Mutations in a minibinder against an EfeO-type cupredoxin-like domain

The surface covered by this binder is a patch of loops and neighbouring strand residues on one face of the target, mostly nonpolar, with exposed backbone and some charge at its edge. The target is an EfeO-type cupredoxin-like domain-containing protein from an unclassified member of the Chloroflexota, and the sequence shown may be one domain of it. The binder is an 89-residue helical minibinder. Every structure and every binding effect described here was predicted by computation; nothing was measured.

Target sequence: MTIDLVTRNMAFDKTTITVPAGALMTINFDNQDSVPHNFALYTDSSAATSIFVGQTIGKGSLTYKFTAPSTPGSYFFRCDVHPTSMTGTFVVS
Starting binder sequence: ERYWLEALNDITQDPELRKFQPLAYELFEQILEEKGVSIEDEDAFDYFMIVLRRIIRYARRKGLRRAYRRLRRVYRRYYRYYRRRRRRR

This is the structural model for those sequences.
């Protein structure tokens, strides 16, 4: 499953991502800011247990690939550089 | 070559160090602003190495032994590039 994810003005262009359980994910990540960002997925908002931690990049694009959780539910994503202001929900259904 | 970004990513990718990434980046921005240096300037790397040393000192003061050792490993990985740049000045 392929998703385009843009960061601009210190924000993701999406705050909710919904995917099938166990989906083979491709995230086309496009950082339009000069400051660094990443996409990182955690089991919950504590960010204690990571599922996928994307490479942090400056202005530019790259592709992240990972397998979505097989258990349906709500998961937490964020930019690790801006962990309180750039967050979202990763819904597995 | 943006070695500071590589070093920041090393911190992010290490579960023991990840919690230091927001602090490291915040201090980095502060020192760059104080010095009037653009984050895209090749000198930015030198200031990030200074930030790393400050965070290493903080980890030692707080008794965070695993973090201290791992931060020092990150610092040492990039130190030769830092030393080479200082010799050119």
């Amino acid at each position: 499953m392929t998703i385009d994810l843009v960061t601009r003005n210190m924000a993701f262009d999406k705050t909710t991502i919904t995917v099938p359980a166990g989906a083979l994910m491709t995230i086309n990540f496009d950082n339009q800011d000069s400051v660094p960002h990443n996409f990182a997925l955690y089991t919950d908002s504590s960010a204690a247990t990571s599922i996928f931690v994307g490479q942090t990049i400056g202005k530019g694009s790259l592709t992240y690939k990972f397998t979505a959780p097989s258990t349906p539910g709500s998961y937490f994503f964020r930019c690790d550089v801006h962990p309180t202001s750039m967050t979202g929900t990763f819904v597995v259904s | 070559e943006r070695y500071w970004l590589e070093a920041l990513n090393d911190i992010t990718q290490d579960p023991e160090l990840r919690k230091f990434q927001p602090l490291a980046y915040e201090l980095f921005e502060q020192i760059l602003e104080e010095k009037g240096v653009s984050i895209e300037d090749e000198d930015a790397f030198d200031y990030f190495m200074i930030v790393l040393r400050r965070i290493i000192r903080y980890a030692r003061r707080k008794g965070l032994r695993r973090a201290y050792r791992r931060l020092r490993r990150v610092y040492r990985r990039y130190y030769r590039y830092y030393r080479r740049r200082r010799r050119r000045r």

In the starting model, two binder helices met the target. On helix 1, Trp4 packed on the target's Pro36, Leu5 on Thr56 and Ile57, Asn9 on Gln55 and Thr56, and Thr12 on Asp80. The side chain of Gln13 hydrogen-bonded to the backbone of Val53 and Gly54. On helix 2, Arg18 lay on Tyr42, Gln21 reached Asp80 and Val81, Pro22 met Pro83, and Tyr25 sat among Val35, Pro36 and Val81. Each trial below was built on the best design so far.

1. The first trial made the mutation Arg18Glu on helix 2 of the starting design. It was predicted to weaken binding greatly, so the starting design was kept. Arg18 had packed on the target's Tyr42, in a region that also holds Asp80. With Glu18, the model no longer placed the interface reliably. A likely reason is charge: the mutation put a negative side chain near a negative target residue.

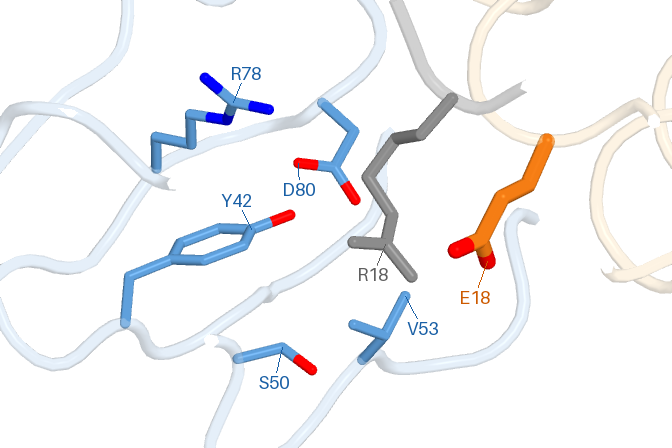
Arg18Glu, with the old side chain in gray, the new one in orange and the target's Tyr42, Ser50, Val53, Arg78 and Asp80 in blue. Only one of the repeated predictions is pictured each time, with dashes for its possible hydrogen bonds; the text counts only contacts that most of the models share.

2. The next trial was Ile39Leu, in a binder loop. The modelled interaction became stronger, and Leu39 was carried forward. Ile39 had made no lasting contact with the target, whereas Leu39 packed on Val35. The two side chains are equally greasy and similar in size, so the benefit probably came from leucine's different shape, which let it reach a nonpolar neighbour.

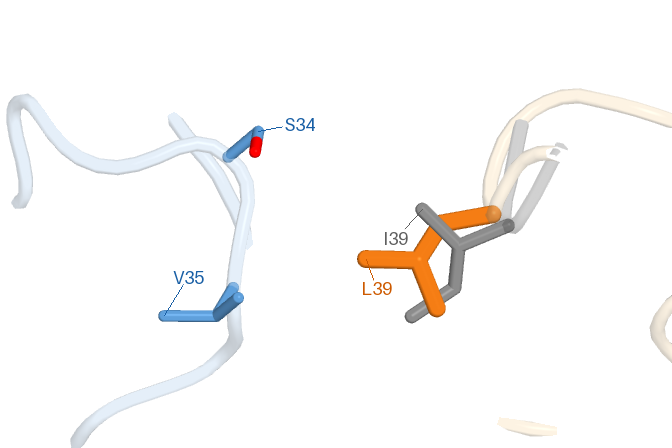
Ile39Leu, shown with the target's Ser34 and Val35.

3. Gln13Ala, on helix 1, was tried next. Predicted affinity was far lower, and Gln13 stayed. Its side chain had hydrogen-bonded to the backbone of the target's Val53 and Gly54 while also packing on Val53. Ala13 kept none of this, and the binder's Asn9 lost its packing on Gln55. Gln21 gained contact with Asp80, which evidently did not compensate. Alanine is too small and nonpolar to replace those hydrogen bonds, the likeliest reason for the loss.

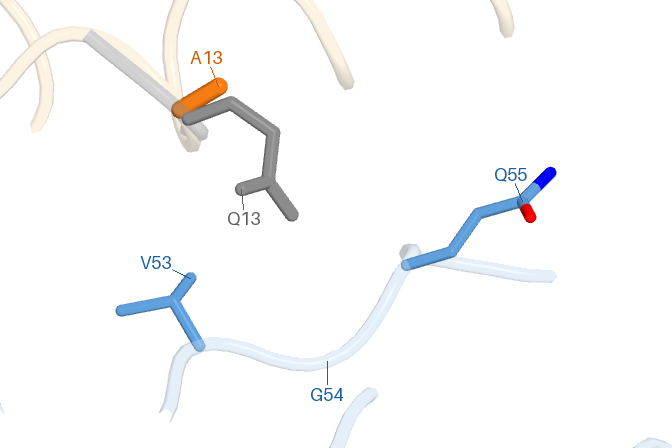
Gln13Ala, shown with the target's Val53, Gly54 and Gln55.

4. In this trial Tyr25Phe was made on helix 2. The modelled interaction was essentially unchanged, and the best design so far was not replaced. Tyr25 had packed on the target's Val35, Pro36 and Val81, and Phe25 packed on the same three. The aromatic ring appears to do the work here, with the hydroxyl adding little.

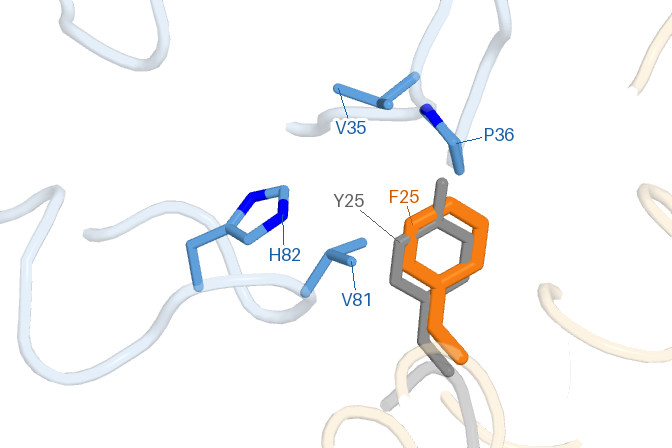
Tyr25Phe, shown with the target's Val35, Pro36, Val81 and His82.

5. This trial combined Leu5Gln + Gln21Tyr + Leu71Phe. Together they were predicted to weaken binding severely, and none was kept. Leu5 had packed on the target's Thr56 and Ile57. Gln21 had packed on Val81 and hydrogen-bonded to its backbone through its side chain. Leu71, on helix 4, had no steady contact. The model of the triple mutant gave no dependable interface. Placing polar glutamine against Ile57 may have contributed, but the trial cannot divide the blame.

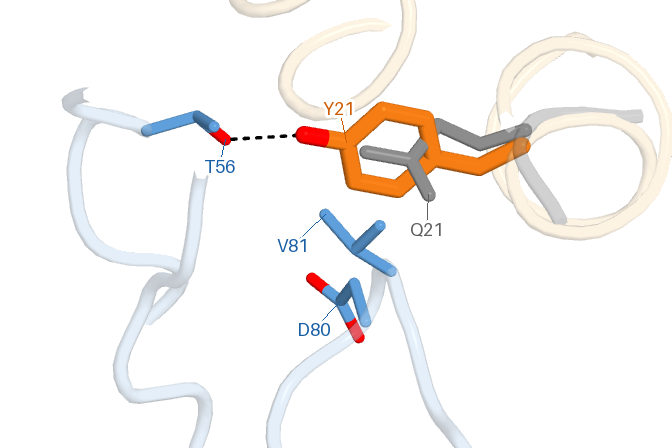
Gln21Tyr, shown with the target's Thr56, Asp80 and Val81.

6. Three mutations were again made together: Leu5Gln + Gln13Arg + Leu27Tyr. Predicted affinity fell steeply, and the best design so far stood. Leu5 still covered Thr56 and Ile57 before the change, Gln13 held the backbone of Val53 and Gly54, and Leu27 had no steady target contact. Afterwards no contact could be assigned with confidence. Since Gln13 had already proved sensitive to alanine, its replacement by a larger, charged arginine is a reasonable suspect, though not an isolated one.

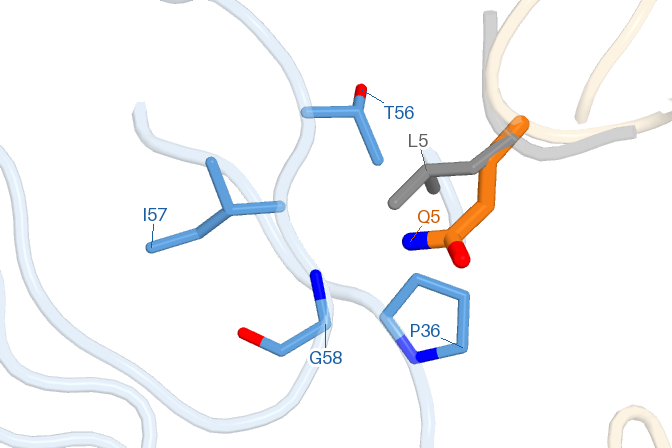
Leu5Gln, shown with the target's Pro36, Thr56, Ile57 and Gly58.

7. Here the mutations were Glu1Gln + Thr12Val + Tyr25Phe. The set was predicted to strengthen binding, and all three were carried forward. Val12 packed on the target's Asp80 as Thr12 had, Phe25 kept its three neighbours, and residue 1 touched nothing steadily in either form. Elsewhere, Leu5 added packing on Pro36, and Asn9 gained a hydrogen bond to Thr56. Tyr25Phe alone had made no difference in the same background, so the improvement probably came from the other changes or from the combination.

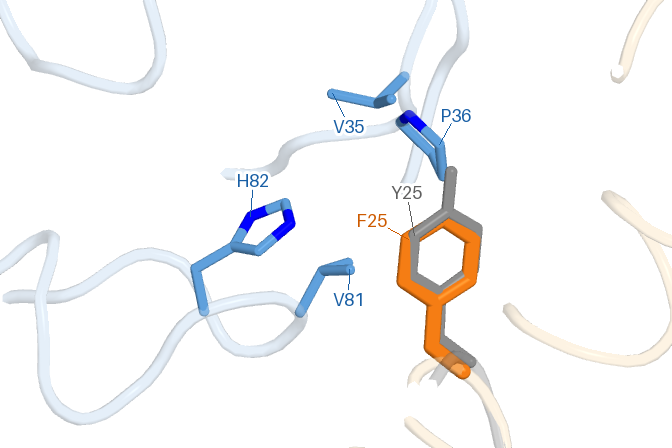
Tyr25Phe, shown with the target's Val35, Pro36, Val81 and His82.

8. Arg18Glu + Phe25Tyr + Leu39Phe came next. The modelled interaction was much weaker, and the best design so far remained. By this stage Arg18 only grazed Tyr42, Ser50, Val53, Arg78 and Asp80, while Phe25 packed on Val35, Pro36 and Val81, and Leu39 on Val35. The new model had no trustworthy interface. Arg18Glu had caused a similar collapse alone in the starting design, which makes it the leading suspect; the effect of Leu39Phe remains unknown.

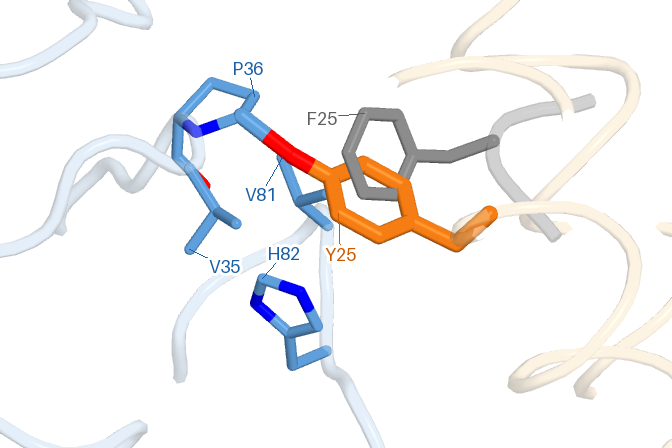
Phe25Tyr, shown with the target's Val35, Pro36, Val81 and His82.

9. This trial joined Arg2Phe + Leu8Phe + Arg18Glu. It was predicted to weaken binding greatly, and nothing was carried forward. Arg2 had made no steady contact, Leu8 had packed on the target's Pro36, and Arg18 had touched its surroundings lightly. The interface was again modelled without confidence. The charge reversal at residue 18 fits the earlier losses, but the bulkier phenylalanine at residue 8 could also have contributed.

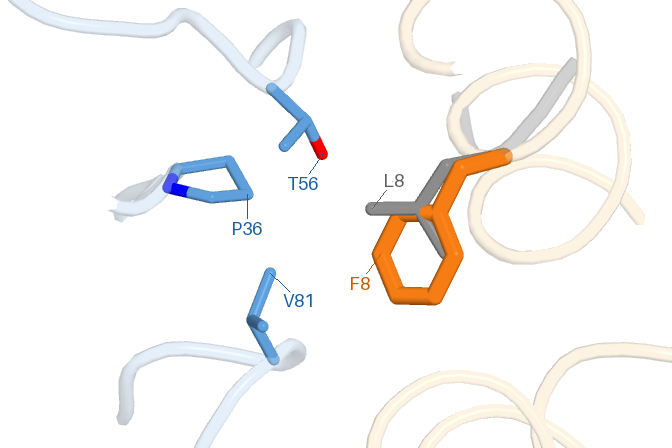
Leu8Phe, with the variant laid onto the earlier design's pose, shown with the target's Pro36, Thr56 and Val81.

10. Val12Pro, on helix 1, was tested alone. Predicted affinity dropped sharply, and Val12 was retained. Val12 had packed on Asp80; Pro12 made only slight contact with Val53, Thr56 and Asp80. Asn9 lost its hydrogen bond to Thr56, and Gln13 lost both its packing on Val53 and its hydrogen bond to that residue's backbone. New contacts from Arg18 to Tyr42 and from Gln21 to Thr56 did not rescue the design. Proline fits poorly within a helix, which may explain why neighbouring contacts suffered too.

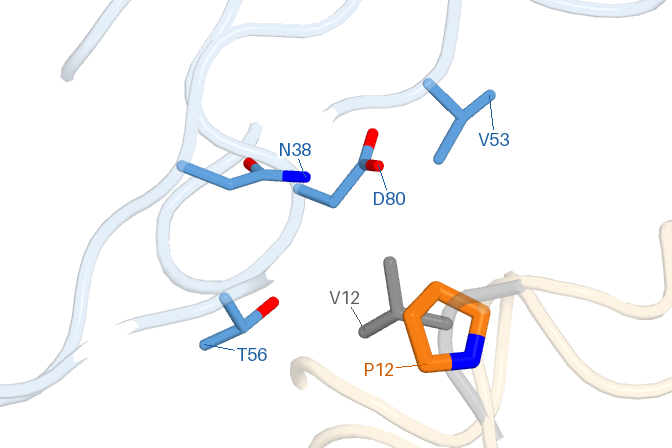
Val12Pro, shown with the target's Asn38, Val53, Thr56 and Asp80.

11. Helix 2 received Gln21Glu + Pro22Ala + Glu29Asp. The three together were predicted to weaken binding by a large margin, and the best design so far was unchanged. Gln21 had packed on Val81, Pro22 on Pro83, and Glu29 had brushed Val35. No reliable contacts remained in the model. A negative charge at residue 21, near the target's Asp80, may have been unfavourable, but the mutations were not separated.

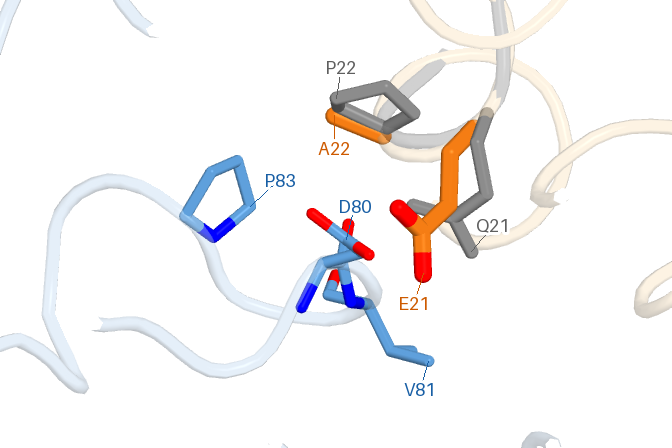
Gln21Glu and Pro22Ala, with the variant laid onto the earlier design's pose, shown with the target's Asp80, Val81 and Pro83.

12. The mutations in this trial were Leu5Gln + Val12Leu + Gln13Arg, all on helix 1. The modelled interaction weakened greatly, and none was adopted. Leu5 had packed on Pro36, Thr56 and Ile57, Val12 on Asp80, and Gln13 had bonded to the backbone of Val53 and Gly54. None of these contacts could be placed confidently afterwards. Losing a nonpolar side chain at residue 5 and the glutamine at residue 13 is a plausible cause, while Val12Leu cannot be judged from this result.

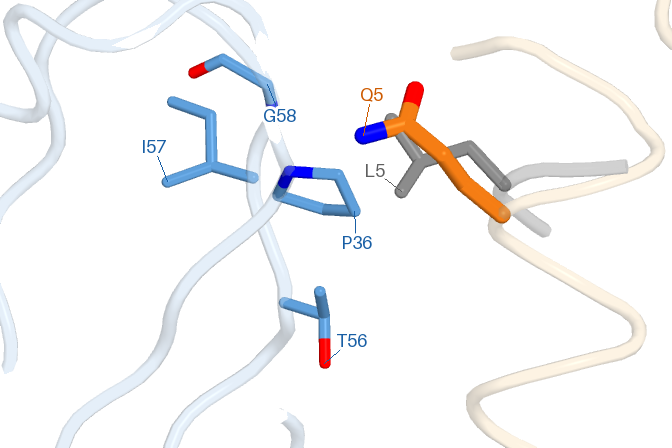
Leu5Gln, shown with the target's Pro36, Thr56, Ile57 and Gly58.

13. Pro22Val was made alone on helix 2. Predicted affinity stayed about level, so Pro22 was kept. Both side chains packed on the target's Pro83. They are similarly nonpolar and moderate in size, which probably explains why the exchange was tolerated in this design.

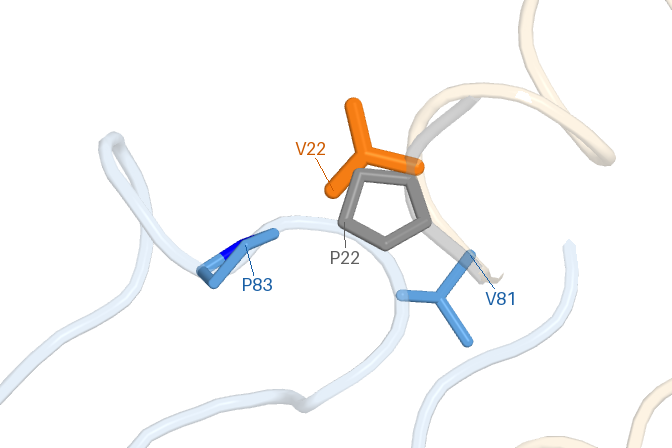
Pro22Val, shown with the target's Val81 and Pro83.

14. The single mutation here was Glu29Arg, farther along helix 2. It was predicted to weaken binding greatly, and Glu29 remained. Glu29 had only skimmed the target's Val35, and Arg29 had no steady contact at all. Losing so slight a touch does not account for so large an effect, and the contacts offer no better explanation.

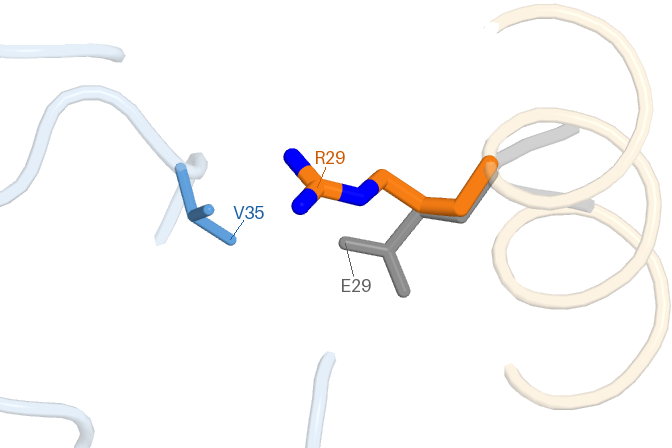
Glu29Arg, shown with the target's Val35.

15. Lys19Pro + Gln21Ala + Ala59Ile were made together, the first two on helix 2 and the third on helix 3. Predicted affinity was far higher, and the whole set was carried forward. Residues 19 and 59 had no steady target contact before or after. Gln21 had packed on Val81; Ala21 merely grazed Asp80. Meanwhile Arg18 came to pack on Val53 and Asp80, and Pro22 added Val81. The pairing of positive Arg18 with negative Asp80 may have helped, but which mutation brought it about is unresolved.

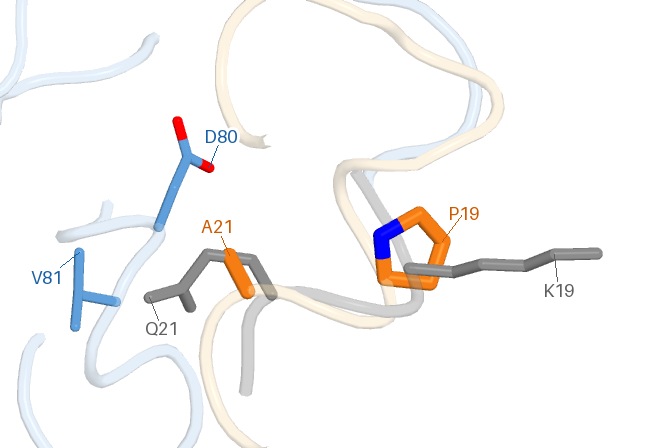
Gln21Ala and Lys19Pro, shown with the target's Asp80 and Val81.

16. Pro22Ile was then tried on helix 2. The modelled interaction was weaker, and Pro22 stayed. Pro22 had packed on both Val81 and Pro83, but Ile22 held only Pro83, and Arg18 lost its packing on Val53. Isoleucine is just as nonpolar, so greasiness alone was not enough; its bulkier side chain may have fitted less well in this newer arrangement.

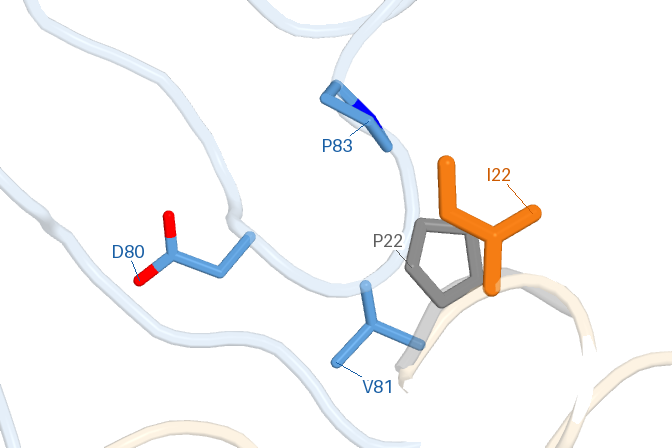
Pro22Ile, shown with the target's Asp80, Val81 and Pro83.

The best design overall was therefore the one from trial 15. It carries Glu1Gln, Thr12Val, Lys19Pro, Gln21Ala, Tyr25Phe, Ile39Leu and Ala59Ile, and its predicted affinity is far higher than that of the starting design.

Final binder sequence: QRYWLEALNDIVQDPELRPFAPLAFELFEQILEEKGVSLEDEDAFDYFMIVLRRIIRYIRRKGLRRAYRRLRRVYRRYYRYYRRRRRRR

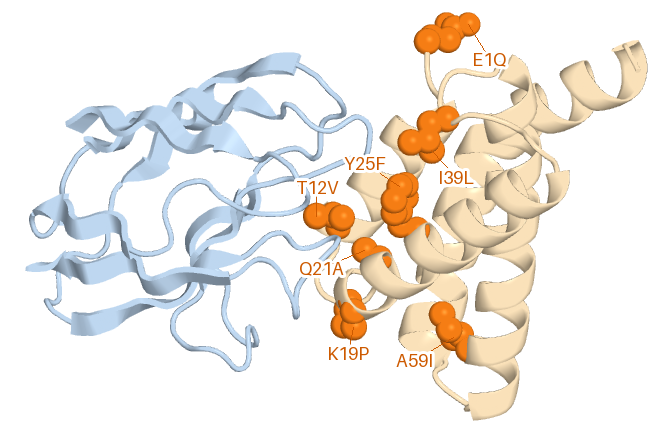
The whole final complex, with the target in pale blue, the binder in pale orange and the side chains that differ from the start as orange spheres.

What this target wants from a binder, according to these predictions, is a nonpolar surface with a few well-placed polar groups. Binder residues Trp4, Leu5 and Leu8 cover the target's Pro36, with Leu5 also reaching Thr56 and Ile57. The models favor keeping residue 5 nonpolar, although glutamine there was only tried alongside other mutations. Residue 25 needs an aromatic ring for Val35, Pro36 and Val81, with or without the hydroxyl. Leucine suits residue 39, beside Val35.

Residue 13 calls for glutamine, whose side chain bonds to the backbone of Val53 and Gly54; alanine failed alone, and arginine only in combinations. Asn9 adds hydrogen bonds at Thr56. Residue 18 should stay positive near Asp80, and glutamate is best avoided. Residue 12 accepts valine, but proline there was costly. At residue 22, proline is the safest choice: valine matched it in an earlier design, while isoleucine did worse in the final one. Alanine at residue 21 belongs to the best design, though its own share is unproven. Glu29 is worth keeping even though its contacts do not show why.